# Mutations in a minibinder directed at yeast PCF11

The starting design is an 85-residue helical minibinder that rests its second and third helices against PCF11 from Saccharomyces cerevisiae. Every structure and effect described here is a computational prediction, and binding has not been measured.

Target sequence: MDHDTEVIVKDFNSILEELTFNSRPIITTLTKLAEENISCAQYFVDAIESRIEKCMPKQKLYAFYALDSICKNVGSPYTIYFSRNLFNLYKRTYLLVDNTTRTKLINMFKLWLNPNDTGLPLFEGSALEKIEQFLIKASAAALE

Starting binder sequence: MKTPEELYELSKEILKILRKKYEEKKKSGKGNSLSGRIAKNRLILHQGLVDEVEELLENGTPEEAYEMRDDIEIAFNSVKKFLKK

Computed backbone of the complex, before any changes:
Amino acid sequence: MDHDTEVIVKDFNSILEELTFNSRPIITTLTKLAEENISCAQYFVDAIESRIEKCMPKQKLYAFYALDSICKNVGSPYTIYFSRNLFNLYKRTYLLVDNTTRTKLINMFKLWLNPNDTGLPLFEGSALEKIEQFLIKASAAALE
Amino acid sequence: MKTPEELYELSKEILKILRKKYEEKKKSGKGNSLSGRIAKNRLILHQGLVDEVEELLENGTPEEAYEMRDDIEIAFNSVKKFLKK
């Protein structure tokens, strides 16, 4: 990692640590950094995935909102990179959070299936299919 | 522990410092440099946070303002670290 990349990634991580509530300015800034620094994309993906895994359950949704914002507004390569672990991160988060947060995660997932009315999903189909099957099973269990 | 009103006043003071830091970068011809873009992005971010605090004070309940206090202070501590660089 060269010096400029290290500085950019450190700034991104510092701002990501501020995301303890649903803050539009923070999410917008993270998205702008992701857009301006495509060469750092894998580092930003690693940072957000690490945040989702490590932060308190109530904060995990906000890290997913940052993931969502970056993928919707910037697109490639983030949609490709995030697809690799998306199912595992989504499933683990869903199991740890309350029902209100689960509803918001489900609504976000529904938008991923057809975000622009083009019929083209936001993420790789295999990741989205795994999430869909997980949600079907989770919904059936809740009814019992 | 600071009140939400005390945090708002602090946030405006931090905003002045961030503006000065970015203006110094622009005056030295470094506004588009890496450090200049970082300073600009921090200024824009903090302006947004000041606006969020102002909205809570004007339109939020006292309970909402106090609940947000810890989150806002975490953000301000991050800005303070940036300013030490």

On the binder's second helix, Leu34, Leu45 and Leu49 cover largely nonpolar target surface, Arg42 reaches acidic side chains, and Glu52 meets target Ser23. The third helix runs past target Ser14, Glu18, Thr20 and Phe21. All mutations are in the binder, and each design is built on, and compared with, the best design so far.

## Gly41 and Glu42

Glycine in place of Asn41, with glutamate in place of Arg42, is predicted to be strongly deleterious, and no reliable binding pose emerges. Asn41 only grazes the target, but Arg42 forms salt bridges with target Asp11 and Glu18 and hydrogen-bonds to Ser14. Glutamate probably turns that attraction into repulsion, while glycine may loosen the second helix.

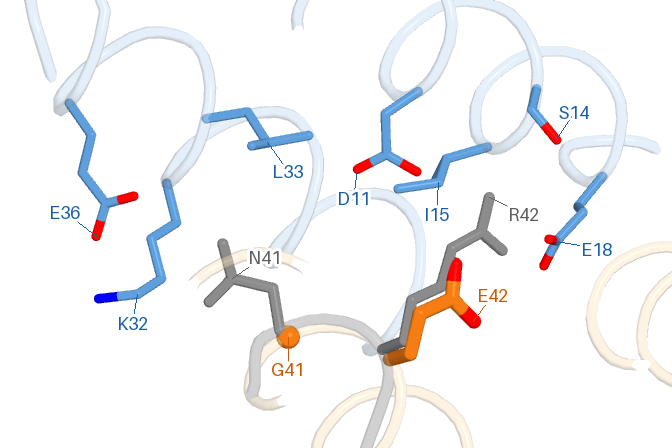
Glycine in place of Asn41 and glutamate in place of Arg42, overlaid on the earlier pose near target Asp11, Glu18 and Glu36, with old side chains gray, new ones orange and target residues blue. Each close-up shows one of several predicted models, with close polar atoms joined by dashes; the discussion ignores those that don't recur across predictions.

## Tyr45 and Phe78

With tyrosine in place of Leu45 and phenylalanine in place of Ser78, the design is expected to be a much weaker binder. Leu45 ordinarily nestles among target Ile15, Pro25, Ile26 and Thr29, while Ser78 hydrogen-bonds to target Ser14 and Glu18. The model cannot place this variant confidently, perhaps because the rings overcrowd these sites.

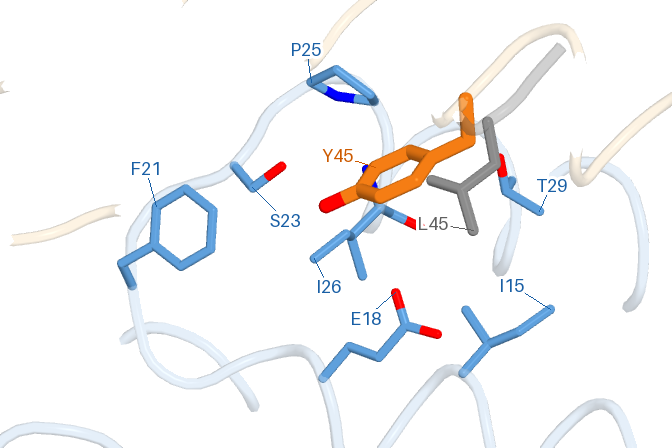
Tyrosine in place of Leu45, overlaid on the earlier pose near target Ile15, Pro25, Ile26 and Thr29.

## Ala72 and Arg74

The predicted effect of alanine in place of Ile72 and arginine in place of Ile74 is negative. Position 72 has no lasting target contact in either form. Ile74 packs against target Thr20, which the flexible arginine merely brushes, and binder Asp71 also loses its hold on Thr20. Poorer cover of this target loop may explain the decline.

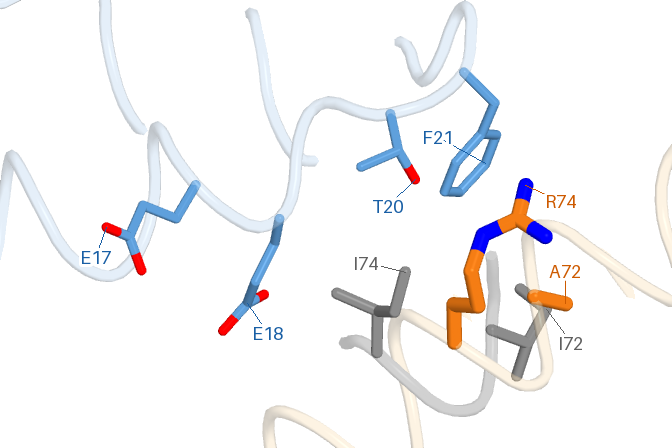
Arginine in place of Ile74 and alanine in place of Ile72, with target Glu18, Thr20 and Phe21.

## Glu34 and Trp74

Glutamate in place of Leu34 and tryptophan in place of Ile74 are predicted to be highly deleterious, leaving the pose uncertain. Leu34 lies against target Asp4, Val7 and Ile8, where a carboxylate would face both like charge and nonpolar surface. Tryptophan may also be too large for the space beside target Thr20.

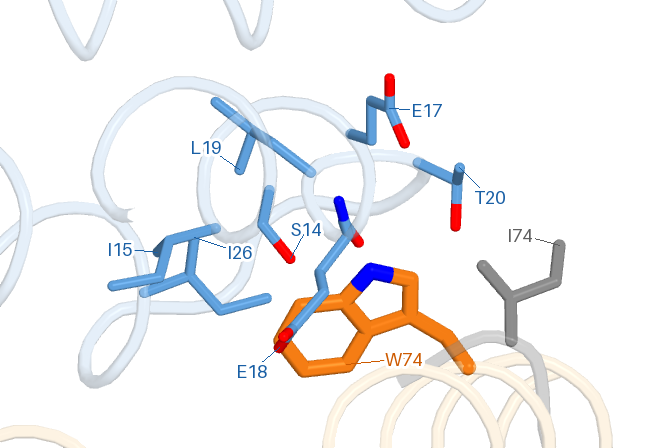
Tryptophan in place of Ile74, overlaid on the earlier pose near target Glu17, Glu18 and Thr20.

## Asn34 and Asn52

Asparagine in place of both Leu34 and Glu52 has a strongly negative predicted effect, with no dependable pose. Even an uncharged polar group may be a poor partner for target Val7 and Ile8. At the other end of the second helix, Asn52 may be too short to keep the glutamate's hydrogen bond to target Ser23.

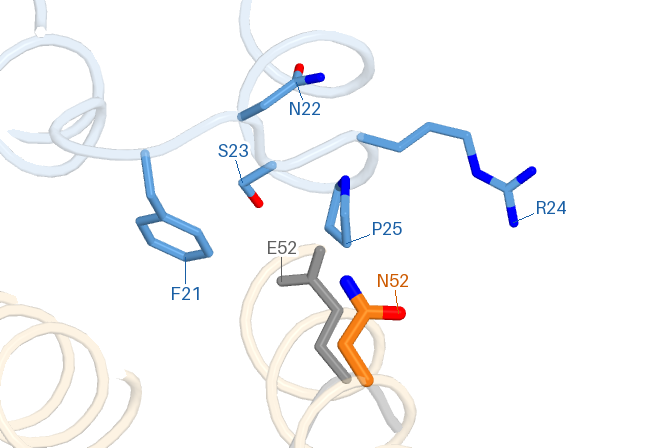
Asparagine in place of Glu52, overlaid on the earlier pose near target Ser23 and Pro25.

## Asn75 and Val78

Asparagine in place of Ala75, together with valine in place of Ser78, is predicted to be neutral and is not retained. Where alanine simply rests on target Glu18, asparagine hydrogen-bonds to that residue's backbone and reaches Thr20 and Phe21. Valine trades the serine's hydrogen bonds for packing against target Glu17 and Glu18. Gains and losses plausibly cancel.

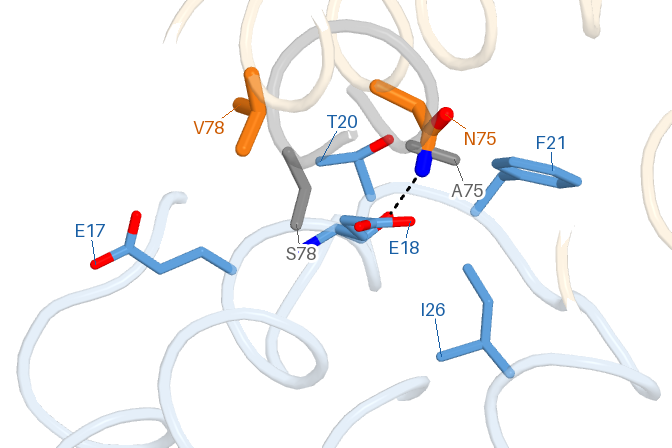
Asparagine in place of Ala75 and valine in place of Ser78 near target Glu17, Glu18 and Thr20, with the old binder overlaid on the new pose.

## Arg68 and Asn75

Arginine in place of Met68 and asparagine in place of Ala75 are predicted to be beneficial, and this becomes the best design so far. Arginine's long side chain preserves methionine's packing against target Phe21. Asn75 hydrogen-bonds to target Glu18, this time with Ser78 intact, and binder Glu52 gains a bond to the backbone of target Arg24. The added polar contacts may help, although neither mutation can be credited alone.

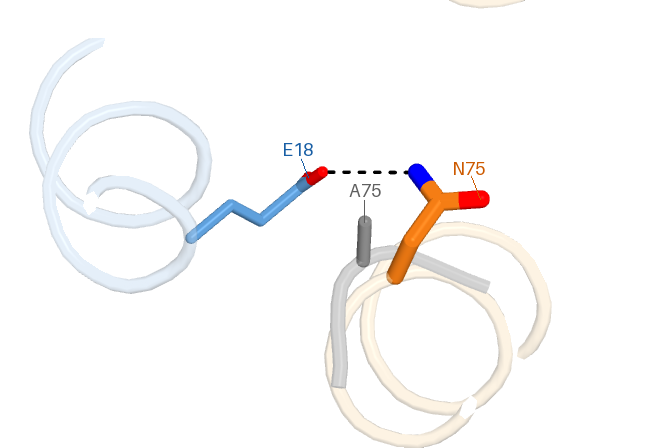
Asparagine in place of Ala75, beside target Glu18.

## Val34 and Ser71

With valine in place of Leu34 and serine in place of Asp71, the design is expected to be a stronger binder, and both mutations join Arg68 and Asn75 in the best design so far. Valine keeps target Asp4 and Ile8 but releases Val7. Binder Ile38 now packs against target Val7 and Asp11, and binder Asn41 hydrogen-bonds to target Glu36, suggesting that the smaller residue lets the second helix settle. Ser71 stays against target Phe21 without aspartate's hydrogen bond to Thr20, and shedding a negative charge may suit this acidic surface.

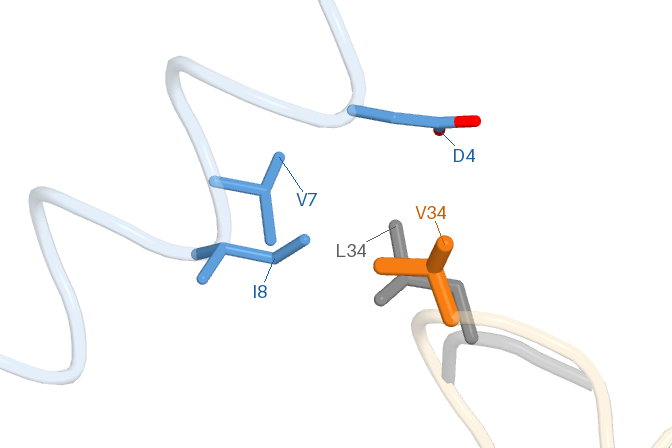
Valine in place of Leu34, with target Asp4, Val7 and Ile8.

## Thr33 and Ser38

The predicted effect of threonine in place of Ser33 and serine in place of Ile38 is neutral, so neither is kept. Loop position 33 makes no persistent target contact. Ser38 exchanges packing against target Val7 and Asp11 for a hydrogen bond to Asp11, whose salt bridge shifts from binder Arg42 to Lys85. These exchanges appear to balance.

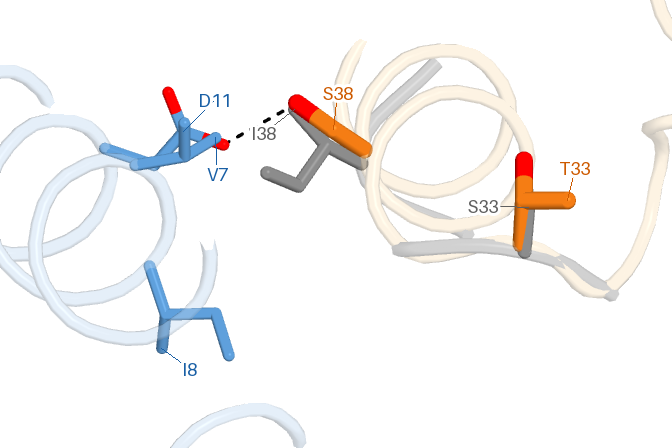
Serine in place of Ile38 and threonine in place of Ser33, with target Val7, Ile8 and Asp11.

## Glu20 and Met21

Glutamate in place of Lys20 and methionine in place of Lys21 are predicted to be neutral and are not carried forward. Both positions lie on the binder's first helix, without steady target contact before or after. That separation probably explains the tolerance, although some contacts shift elsewhere.

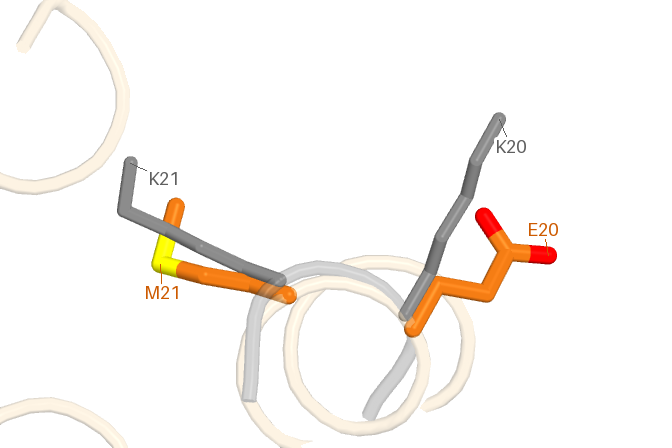
Glutamate in place of Lys20 and methionine in place of Lys21, with no target residue near enough to draw.

## Arg45 and Asn49

Arginine in place of Leu45, with asparagine in place of Leu49, is expected to give a weaker binder. Arg45 forms a salt bridge with target Glu18 and Asn49 hydrogen-bonds to target Ser23, but neither packs against Ile26 as the leucines do. Binder Arg42 also loses its salt bridge to target Asp11. The new polar contacts apparently cannot make up for these losses.

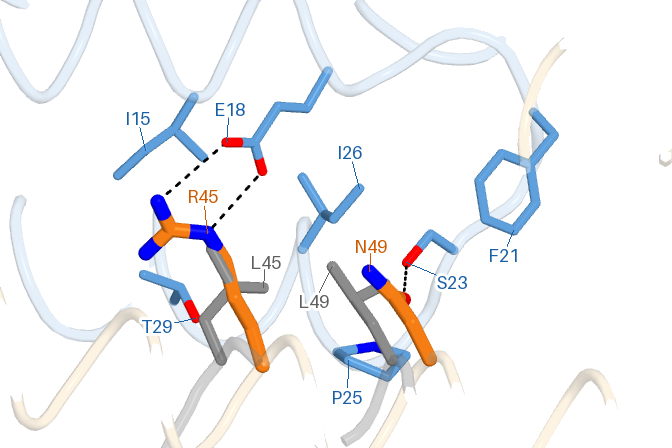
Arginine in place of Leu45 and asparagine in place of Leu49, with target Glu18, Ser23, Pro25 and Ile26.

## Trp34 and Thr71

Tryptophan in place of Val34 and threonine in place of Ser71 have a large negative predicted effect. Tryptophan touches target Val7 rather than Asp4 and Ile8, and the hydrogen bond from binder Asn41 to target Glu36 disappears. Thr71 keeps serine's contact with target Phe21, so displacement by the bulky ring seems the likelier cause.

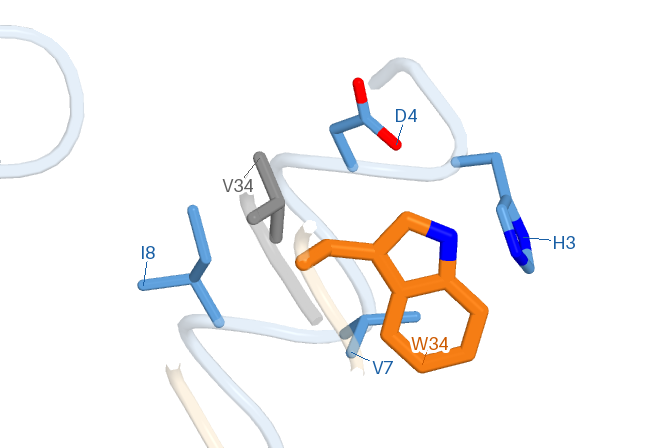
Tryptophan in place of Val34, with target Asp4, Val7 and Ile8.

## Gln52 and Ala75

A design with glutamine in place of Glu52 and alanine in place of Asn75 is expected to be a far weaker binder. Glutamine still lies against target Pro25 but lacks the hydrogen bond to Ser23, and alanine touches target Glu18 without bonding to it. Both lost bonds may matter, and their shares cannot be separated.

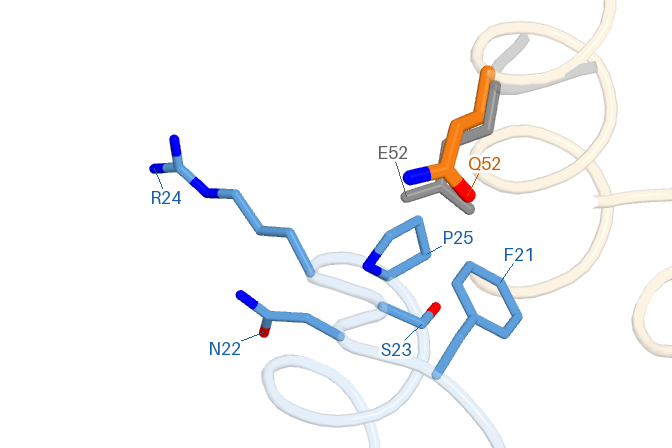
Glutamine in place of Glu52, with target Ser23 and Pro25.

## Val38 and Ile68

Valine in place of Ile38 and isoleucine in place of Arg68 are predicted to be markedly deleterious. The shorter valine scarcely reaches target Val7 and Asp11, while Ile68 still packs against target Phe21. Since the earlier design with Ser38 is tolerated, lost packing at position 38 is an incomplete explanation. Arginine's charge or reach may matter, but the contacts do not account for so large an effect.

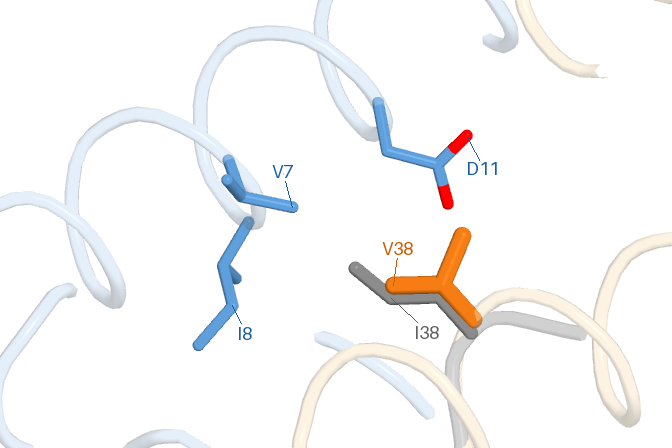
Valine in place of Ile38, with target Val7, Ile8 and Asp11.

## Phe45 and Met48

The predicted effect of phenylalanine in place of Leu45 and methionine in place of Gly48 is strongly negative, and no convincing complex forms. Leu45 fits against target Ile15, Pro25, Ile26 and Thr29, with Gly48 just skimming Pro25. Both replacements are nonpolar, so excess bulk is the more plausible problem.

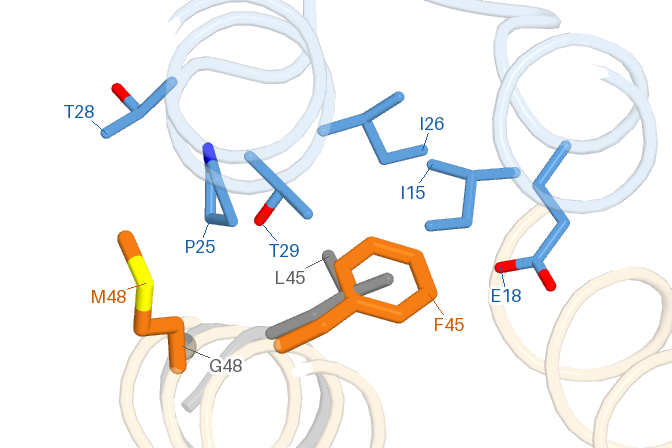
Phenylalanine in place of Leu45 and methionine in place of Gly48, overlaid on the earlier pose near target Pro25, Ile26 and Thr29.

## Thr42 and Gln49

Threonine in place of Arg42, with glutamine in place of Leu49, is predicted to be severely deleterious, leaving the binder without a well-defined position. Threonine has neither the charge nor the length to bridge target Asp11 and Glu18. Glutamine probably compounds this by bringing an amide to nonpolar target Pro25 and Ile26.

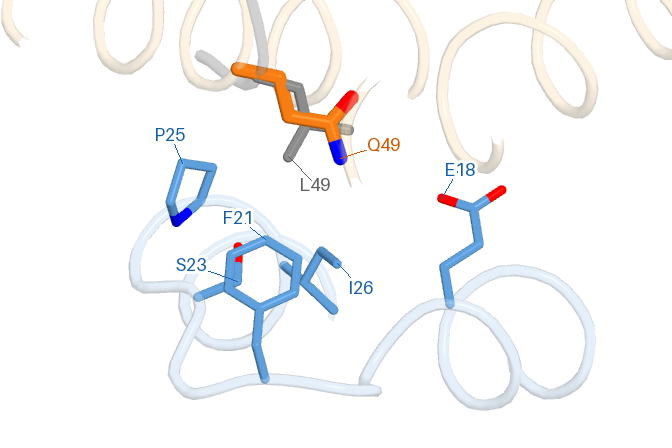
Glutamine in place of Leu49, overlaid on the earlier pose near target Pro25 and Ile26.

## The final design and the target's preferences

The best design overall carries valine in place of Leu34, arginine in place of Met68, serine in place of Asp71 and asparagine in place of Ala75. Its interface is modelled with confidence, and it is expected to be a much stronger binder than the starting design.

Final binder sequence: MKTPEELYELSKEILKILRKKYEEKKKSGKGNSVSGRIAKNRLILHQGLVDEVEELLENGTPEEAYERRDSIEINFNSVKKFLKK

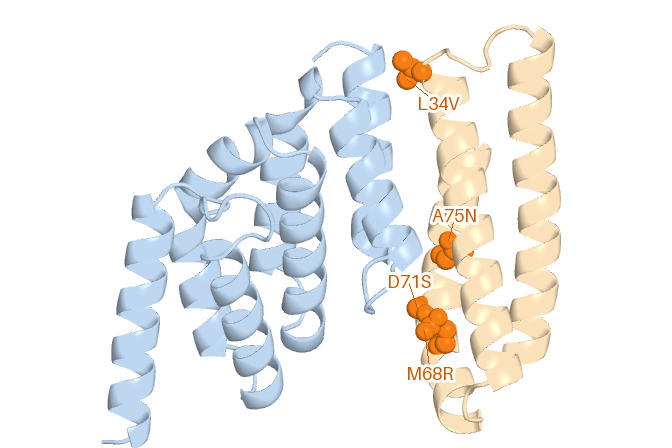
The final complex, with the target pale blue, the binder pale orange and side chains that differ from the start as orange spheres.

Because the mutations come in pairs, preferences at single positions are inferences. On the binder's second helix, the predictions favor a positive Arg42 facing target Asp11 and Glu18, and leucines at 45 and 49 over the nonpolar patch around target Pro25 and Ile26. They also favor compact, nonpolar Val34 beside target Ile8, Ile38 against target Val7, and Glu52 accepting a hydrogen bond from target Ser23.

On the third helix, the favored arrangement has Arg68 and a small, uncharged Ser71 against target Phe21, Ile74 against target Thr20, and Asn75 and Ser78 hydrogen-bonding to target Glu18. The predictions argue against aromatic bulk at binder positions 34, 45, 74 and 78, polar replacements for the nonpolar residues at 34, 45 and 49, and any loss of the positive charge at 42.